# Redesigning a 66-residue minibinder against RuvA

The target was the Holliday junction branch migration complex subunit RuvA from Thermosipho melanesiensis.

Target sequence: MIYAMYGVLEDIENGKLYLNVNEIVYEIVVGDTGYFEDFLNEKIKVFTKMIVNDDEISLYGFSDVLKLKLFEKLILVNKLGPKSALKIITSSDVSYIVSAIVNEDVKTLSTLPGIGPKTAERIILELKDSMKEFDVTLTEKDKKILEAIEALVTLGFSRNQSKKAVTQILKKDDSLDDIIKKALKFLSR

Starting binder: QSISEAIVERLEERLERAARKLSPKKRNEGVAEVESAIDKAMSRDGDDALDFLVRAYRLLKRLEAQ

In silico complex, binder last:
Amino acid sequence: MIYAMYGVLEDIENGKLYLNVNEIVYEIVVGDTGYFEDFLNEKIKVFTKMIVNDDEISLYGFSDVLKLKLFEKLILVNKLGPKSALKIITSSDVSYIVSAIVNEDVKTLSTLPGIGPKTAERIILELKDSMKEFDVTLTEKDKKILEAIEALVTLGFSRNQSKKAVTQILKKDDSLDDIIKKALKFLSR
Amino acid sequence: QSISEAIVERLEERLERAARKLSPKKRNEGVAEVESAIDKAMSRDGDDALDFLVRAYRLLKRLEAQ
Repeated sequence: MIYAMYGVLEDIENGKLYLNVNEIVYEIVVGDTGYFEDFLNEKIKVFTKMIVNDDEISLYGFSDVLKLKLFEKLILVNKLGPKSALKIITSSDVSYIVSAIVNEDVKTLSTLPGIGPKTAERIILELKDSMKEFDVTLTEKDKKILEAIEALVTLGFSRNQSKKAVTQILKKDDSLDDIIKKALKFLSR
Repeated sequence: QSISEAIVERLEERLERAARKLSPKKRNEGVAEVESAIDKAMSRDGDDALDFLVRAYRLLKRLEAQ
């Protein structure tokens, strides 16, 4: 399907991005418009999932691939729709949510928006085994990204600034030191 | 203020905190390595300064792990 789109972010309105990809403007539903507002009129990459059902034909958008992969798992849960899954992913870090599922932590999951104890138990029942695989399959690249973000936080930048910087400068096969250096240059401009 | 100066200040704060948890011998050796990288970063411009800031961070992380 459509895995990701690279284009100019022309507008953000009512929880949606309007992304111009070679003169076709796509409407993409997102949960965290605040992250994307800093990229208005810039070229960005957005990870996407197309949802086709009786109620909608929509593209859902994410700032990183881990959020997309978690979204794909969450929408498989009975009685958990795409908009609810989007709220969950927007509310917390992927690692926090995955850890709560793997550890069968009903209490922690129940603090997330739209999740009561029954829904938390259903999420754990249906996803626990696949979340163990999700956690184990973290790539060396993903570990570098997380470590680079923690380095920038250590150096005094907010987590949001750090995440934006790393996401924007990251190239295939960059070393950790190069990622940190490039992110510092990005944050200094 | 320059972003490099802010980073140096943050590194020095964390270095002091890490040093308090070490034996005198380990403290002297580890602190000297981090301070040397910081000093080099402050005496350089552009990419060279950034290279030394990244090195200072990596040395500090190694010291903190002890």

All structures and changes in binding described here were computed, not measured.

## Candidate 1: R10→S/L50→Q/Y57→S

Incorporating these replacements was predicted to reduce affinity sharply, leaving no reliable complex. In helix 1, R10 had hydrogen-bonded to the backbone of target T154 and touched L155 and G156. In helix 3, L50 had rested on target K181, L184 and K185, and Y57 on A151, T154, L155 and I180. Smaller or more polar side chains probably covered these surfaces poorly, though no single replacement could be blamed.

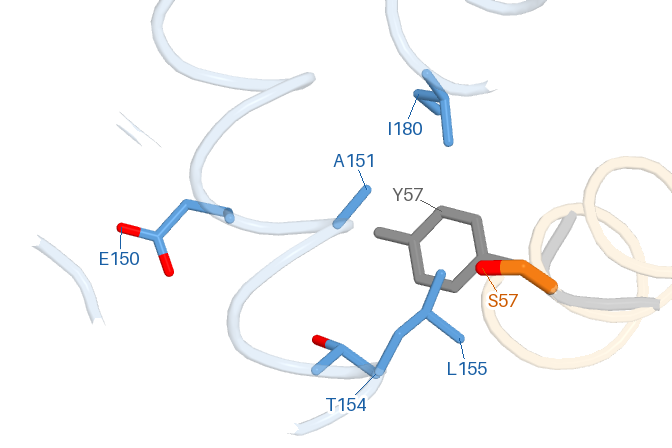
Y57→S overlaid on the earlier pose by target A151, T154, L155 and I180, with the old side chain gray, the new one orange and target residues blue. Dashes in these pictures mark polar contacts in a single prediction; the discussion ignores those that don't recur across predictions.

## Candidate 2: E64→R

The predicted outcome of E64→R was no real change in binding. Neither side chain at this helix 3 position held a steady target contact. Elsewhere, binder K61 gained a salt bridge to target E147 while binder R14 lost its hydrogen bond to target T154. The starting design remained the incumbent.

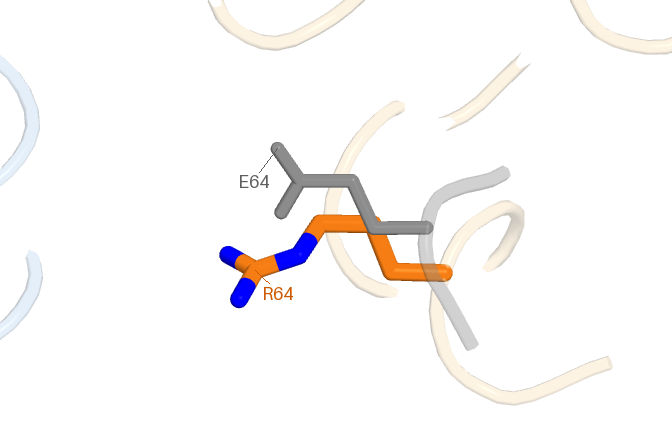
E64→R, with no target residue near enough to draw.

## Candidate 3: I3→M/I7→V/E64→R

With these replacements, the complex was expected to form more readily. In helix 1, the flexible M3 kept isoleucine's contacts with target F157 and S188 and also reached L184, while the smaller V7 still lay against L155 and F157. R64 now formed a salt bridge with target D38, and binder R14 lost its hydrogen bond to target T154. E64→R alone had made no difference, which hinted at a role for the helix 1 pair without isolating it. All three replacements were carried forward.

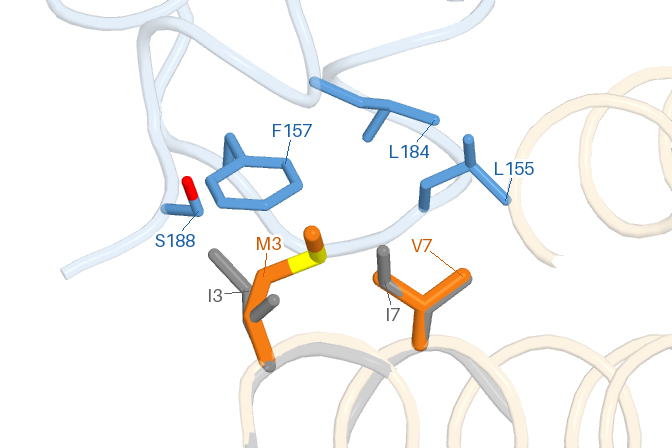
I3→M/I7→V by target L155, F157, L184 and S188, with the old binder overlaid on the new pose.

## Candidate 4: R58→P/R64→A

After R58→P/R64→A, the binder showed a large predicted loss in affinity relative to the incumbent. No dependable bound arrangement emerged. These helix 3 arginines had formed salt bridges with target D177 and D38, respectively. Proline also lacks the backbone NH that a helix needs, so it may have distorted the binding surface.

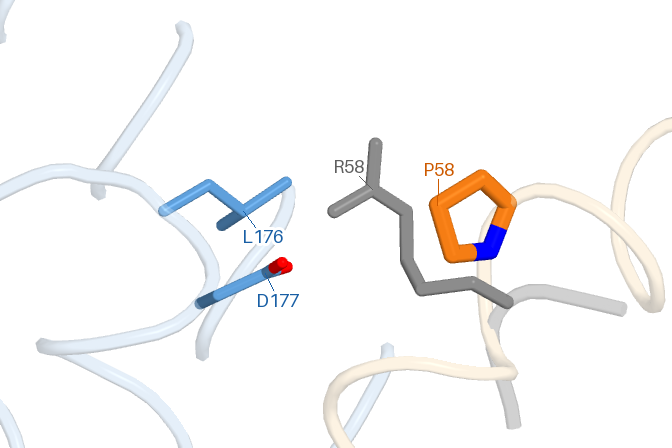
R58→P overlaid on the earlier pose by target L176 and D177.

## Candidate 5: L50→F/V54→F

This pair seemed to diminish modelled affinity greatly, and the binder could not be placed with confidence. In helix 3, V54 had fitted against target D177, I180 and K181, a turn along from L50 on the same target helix. Both positions stayed hydrophobic, so the bulk of the rings was the likelier problem.

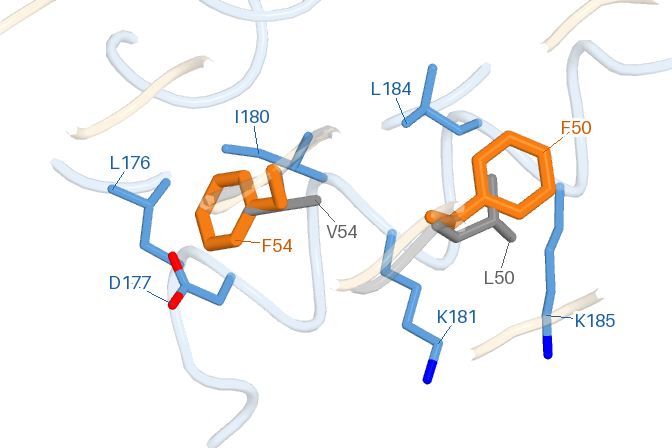
L50→F/V54→F overlaid on the earlier pose by target D177, I180, K181, L184 and K185.

## Candidate 6: L11→F

The helix 1 replacement L11→F severely weakened predicted binding. L11 had packed against target L155, whereas phenylalanine gave no trustworthy complex. As the only change, it suggested that this spot had room for leucine but not for a broad, rigid ring.

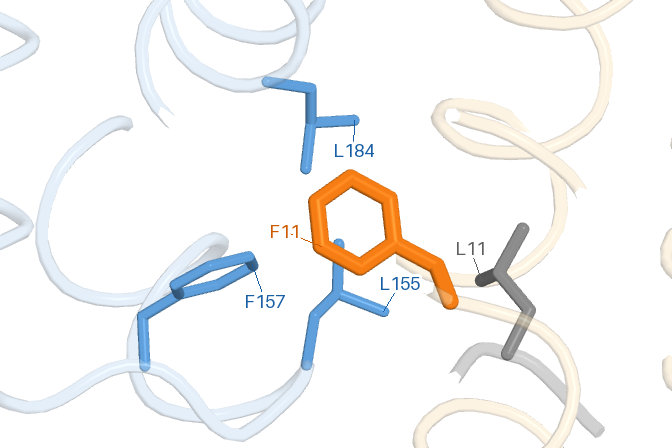
L11→F by target L155, F157 and L184.

## Candidate 7: L59→A

Incorporating L59→A was not predicted to alter affinity appreciably. Neither residue at this helix 3 position engaged the target consistently, and alanine suits a helix well. The incumbent was retained.

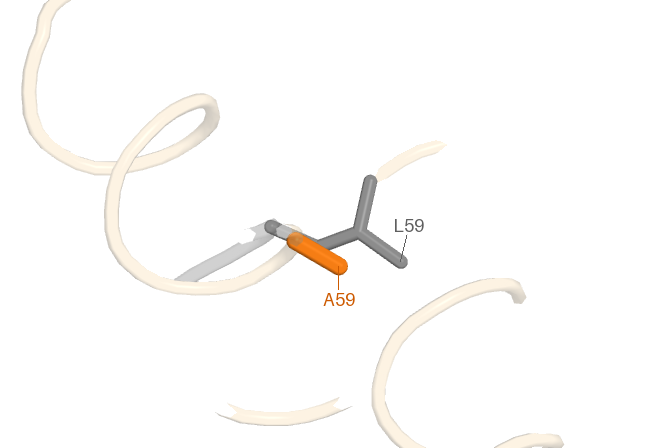
L59→A, with no target residue within drawing range.

## Candidate 8: R14→V/L50→V

The computed outcome of R14→V/L50→V was a large loss of binding, with no convincing pose. In the incumbent, R14 of helix 1 had lain against target D38, hydrogen-bonded to its backbone and formed a salt bridge with E42. Valine could not make those polar bonds, and at position 50 it offered less reach toward target L184. Its low helix propensity may have mattered at either site.

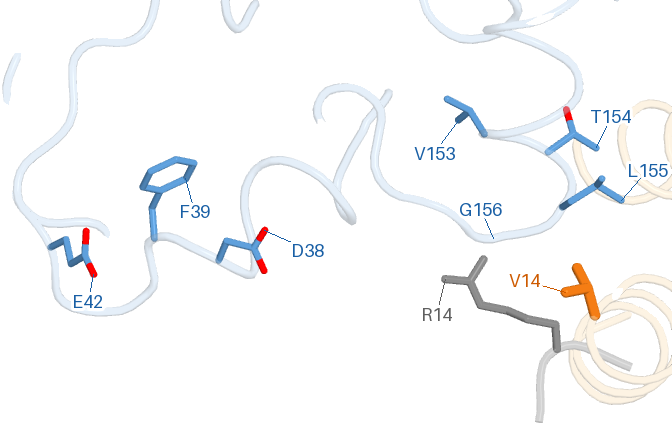
R14→V by target D38, E42 and T154.

## Candidate 9: M3→V

With M3→V, the complex was expected to form about as readily as before. Valine kept the contacts with target F157 and S188 but fell short of L184, so methionine's extra reach appeared dispensable. The incumbent kept M3.

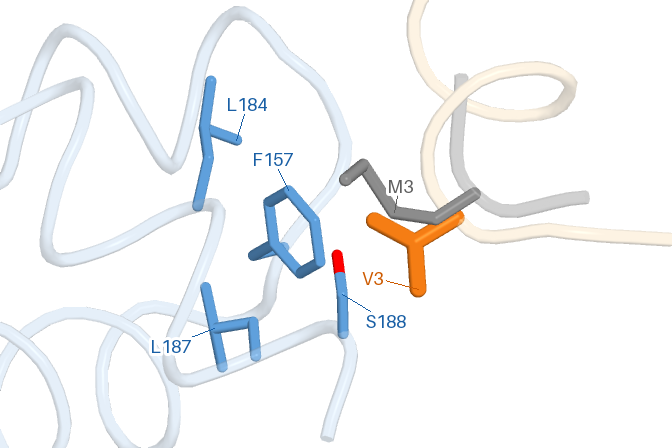
M3→V by target F157, L184 and S188.

## Candidate 10: R17→E

After R17→E, the binder showed rough parity with the incumbent in predicted affinity. R17, in helix 1, had donated a hydrogen bond to the backbone of target D38, while glutamate found no steady partner. Binder Y57 also lost contact with target L155. The contacts did not explain why these losses cost so little, and the replacement was not kept.

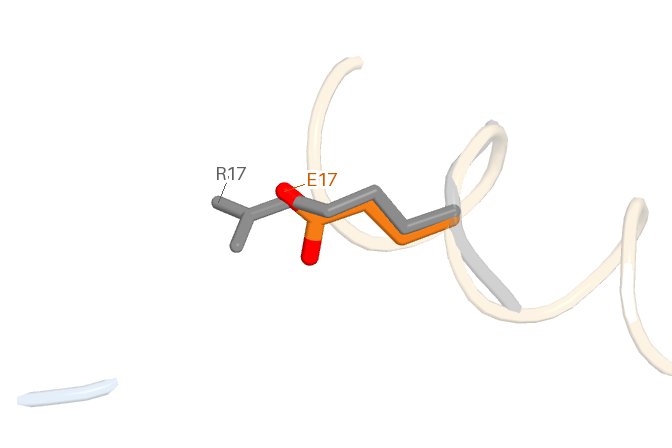
R17→E with the old binder overlaid on the new pose and no target residue close enough to draw.

## Candidate 11: R17→K/L50→K

These replacements seemed to diminish computed affinity drastically, yielding no credible complex. Lysine preserved the charge at position 17, where even a reversal had been tolerated, so suspicion fell on L50→K. It put a positive charge beside target K181 and K185 and removed a compact hydrophobic partner for L184, although it was not tested alone.

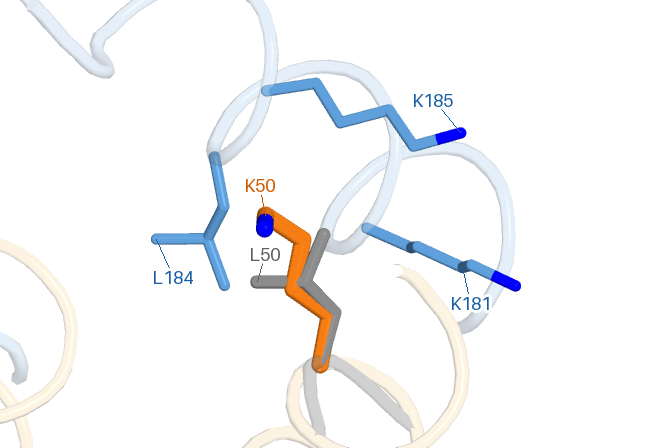
L50→K overlaid on the earlier pose by target K181, L184 and K185.

## Candidate 12: R14→L

The helix 1 replacement R14→L strengthened predicted binding. Leucine gave up arginine's bonds to target D38 and E42 and settled against T154, while binder R10 lost contact with target G156. A helix-friendly, nonpolar side chain beside threonine's methyl group may have been worth more than exposed polar bonds. Losing arginine was therefore unlikely to explain candidate 8 by itself. This design became the incumbent.

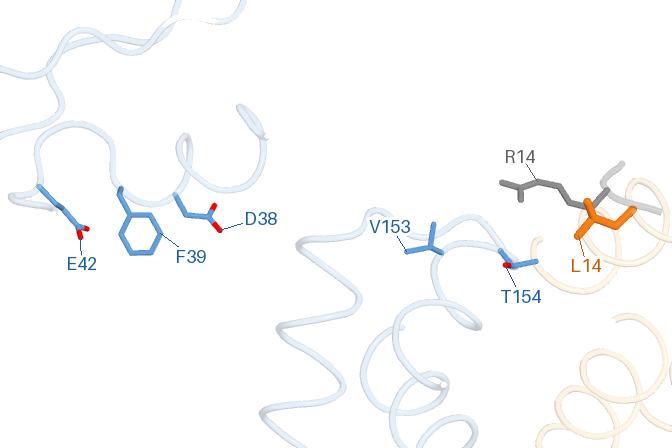
R14→L by target D38, E42 and T154.

## Candidate 13: D51→E/R58→L/K61→R

Incorporating these helix 3 replacements left expected affinity essentially unaltered. E51 preserved aspartate's packing and salt bridge with target K181, though binder D47 lost its hold on that lysine. L58 gave up the salt bridge to target D177 and only grazed it and L176. R61 formed a salt bridge with target E147, which lysine had merely brushed. Gains and losses may have cancelled, and the incumbent stood.

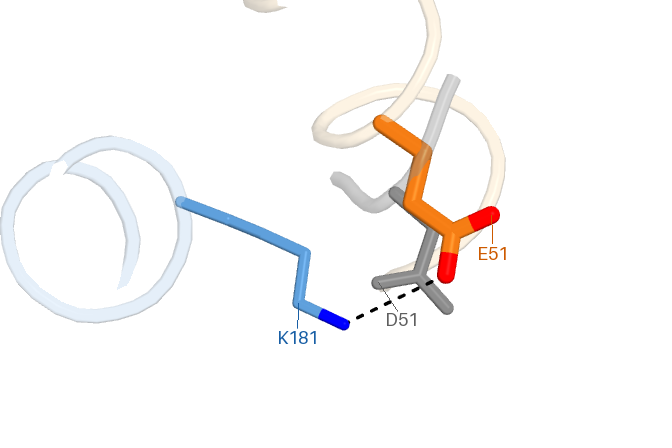
D51→E by target K181.

## Candidate 14: D47→Y/D51→Y/Y57→F

The predicted outcome of this helix 3 trio was a steep loss of binding, with no well-defined complex. D47 had paired with target K181 and K185, and D51 with K181. Tyrosines removed those complementary charges and added bulk. That seemed a likelier cause than losing the hydroxyl of Y57, but the effects were not separated.

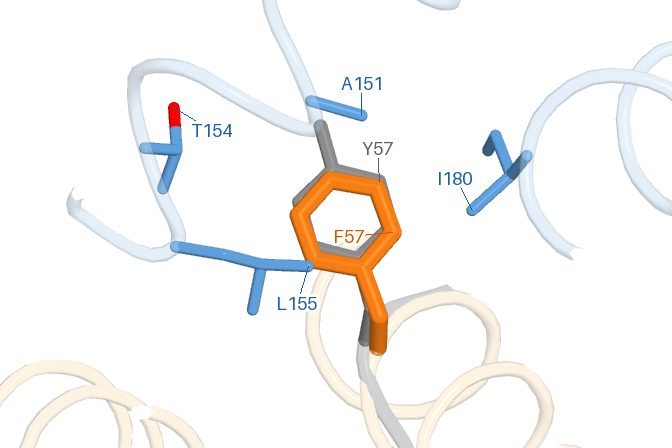
Y57→F by target A151, T154, L155 and I180.

## Candidate 15: V7→L/A65→F

With V7→L/A65→F, the complex was expected to form less readily. In helix 1, L7 still met target L155 but exchanged F157 for L184. Position 65, at the end of helix 3, had no steady target contact before or after. The β-branched valine, like the original isoleucine, may have fitted F157 better, though a cost from F65 could not be excluded.

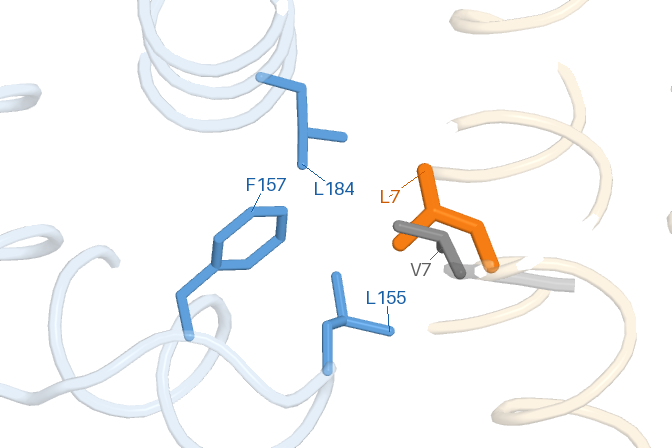
V7→L by target L155, F157 and L184.

## Candidate 16: R10→W/A65→K

After R10→W/A65→K, predicted affinity fell far below the incumbent's, and the pose became uncertain. A65 had made no lasting target contact, whereas R10 had hydrogen-bonded to the backbone of target T154 and leaned on L155. Tryptophan probably could not reproduce that reach and geometry. The serine in candidate 1 fitted this reading, but neither replacement was tried alone.

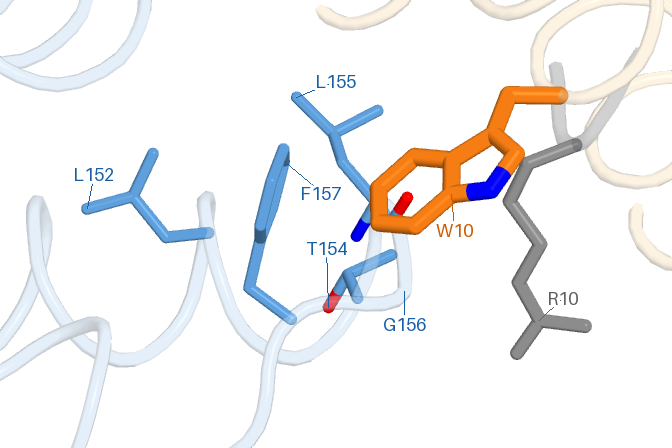
R10→W overlaid on the earlier pose by target T154, L155 and G156.

## Candidate 17: M42→A/L60→Y

This pair seemed to enhance modelled affinity. Position 42, in helix 2, made no steady target contact as either residue. In helix 3, Y60 lightly touched target T154, which leucine had not engaged, and R58 added packing against its salt-bridge partner, target D177. These small changes did not clearly explain the gain. Both replacements were carried forward.

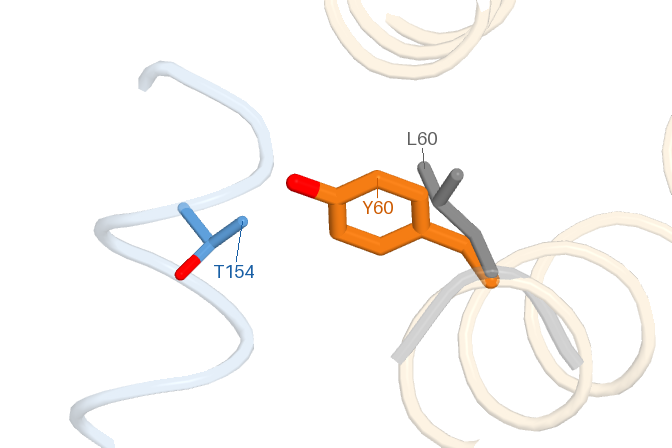
L60→Y by target T154.

## The resulting design

Candidate 17 was the best overall, carrying I3→M/I7→V/R14→L/M42→A/L60→Y/E64→R. Its predicted binding was far better than the starting design's, and its interface was modelled with confidence.

Final binder: QSMSEAVVERLEELLERAARKLSPKKRNEGVAEVESAIDKAASRDGDDALDFLVRAYRLYKRLRAQ

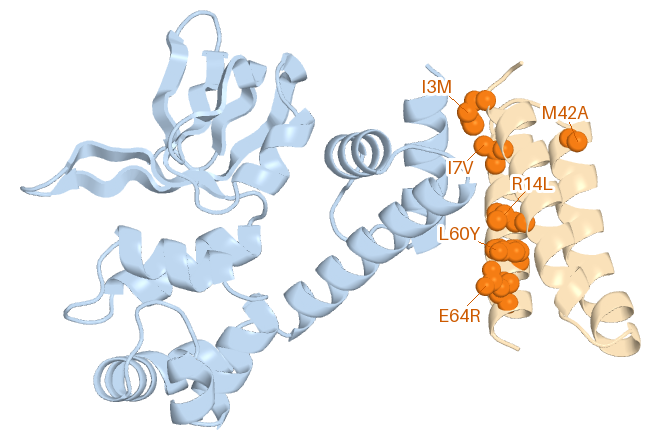
The whole final complex, with the target pale blue, the binder pale orange and side chains that differ from the start shown as orange spheres.

## What the predictions favored

On helix 1, the predictions favored aliphatic side chains over target T154, L155 and F157: methionine or valine at position 3, valine at 7, and leucine at 11 and 14. Beside them, R10 supplied a hydrogen bond to the target backbone.

On helix 3, they favored L50 and V54 against the target helix bearing D177, I180 and K181, with Y57 covering target A151, T154, L155 and I180. Complementary charges bordered this patch: acidic residues at binder positions 47 and 51 faced target K181 and K185, and R58 faced D177, although that bridge could be traded away alongside other changes. Binder positions 17, 59 and 64 were tolerant, and the contacts with target D38 did not persist.

The clearest thing to avoid was phenylalanine at position 11. Combined replacements also argued, less directly, against aromatics at 10, 47, 51 and 54, leucine at 7, proline within helix 3, serine at 10 or 57, and moving away from leucine at 50.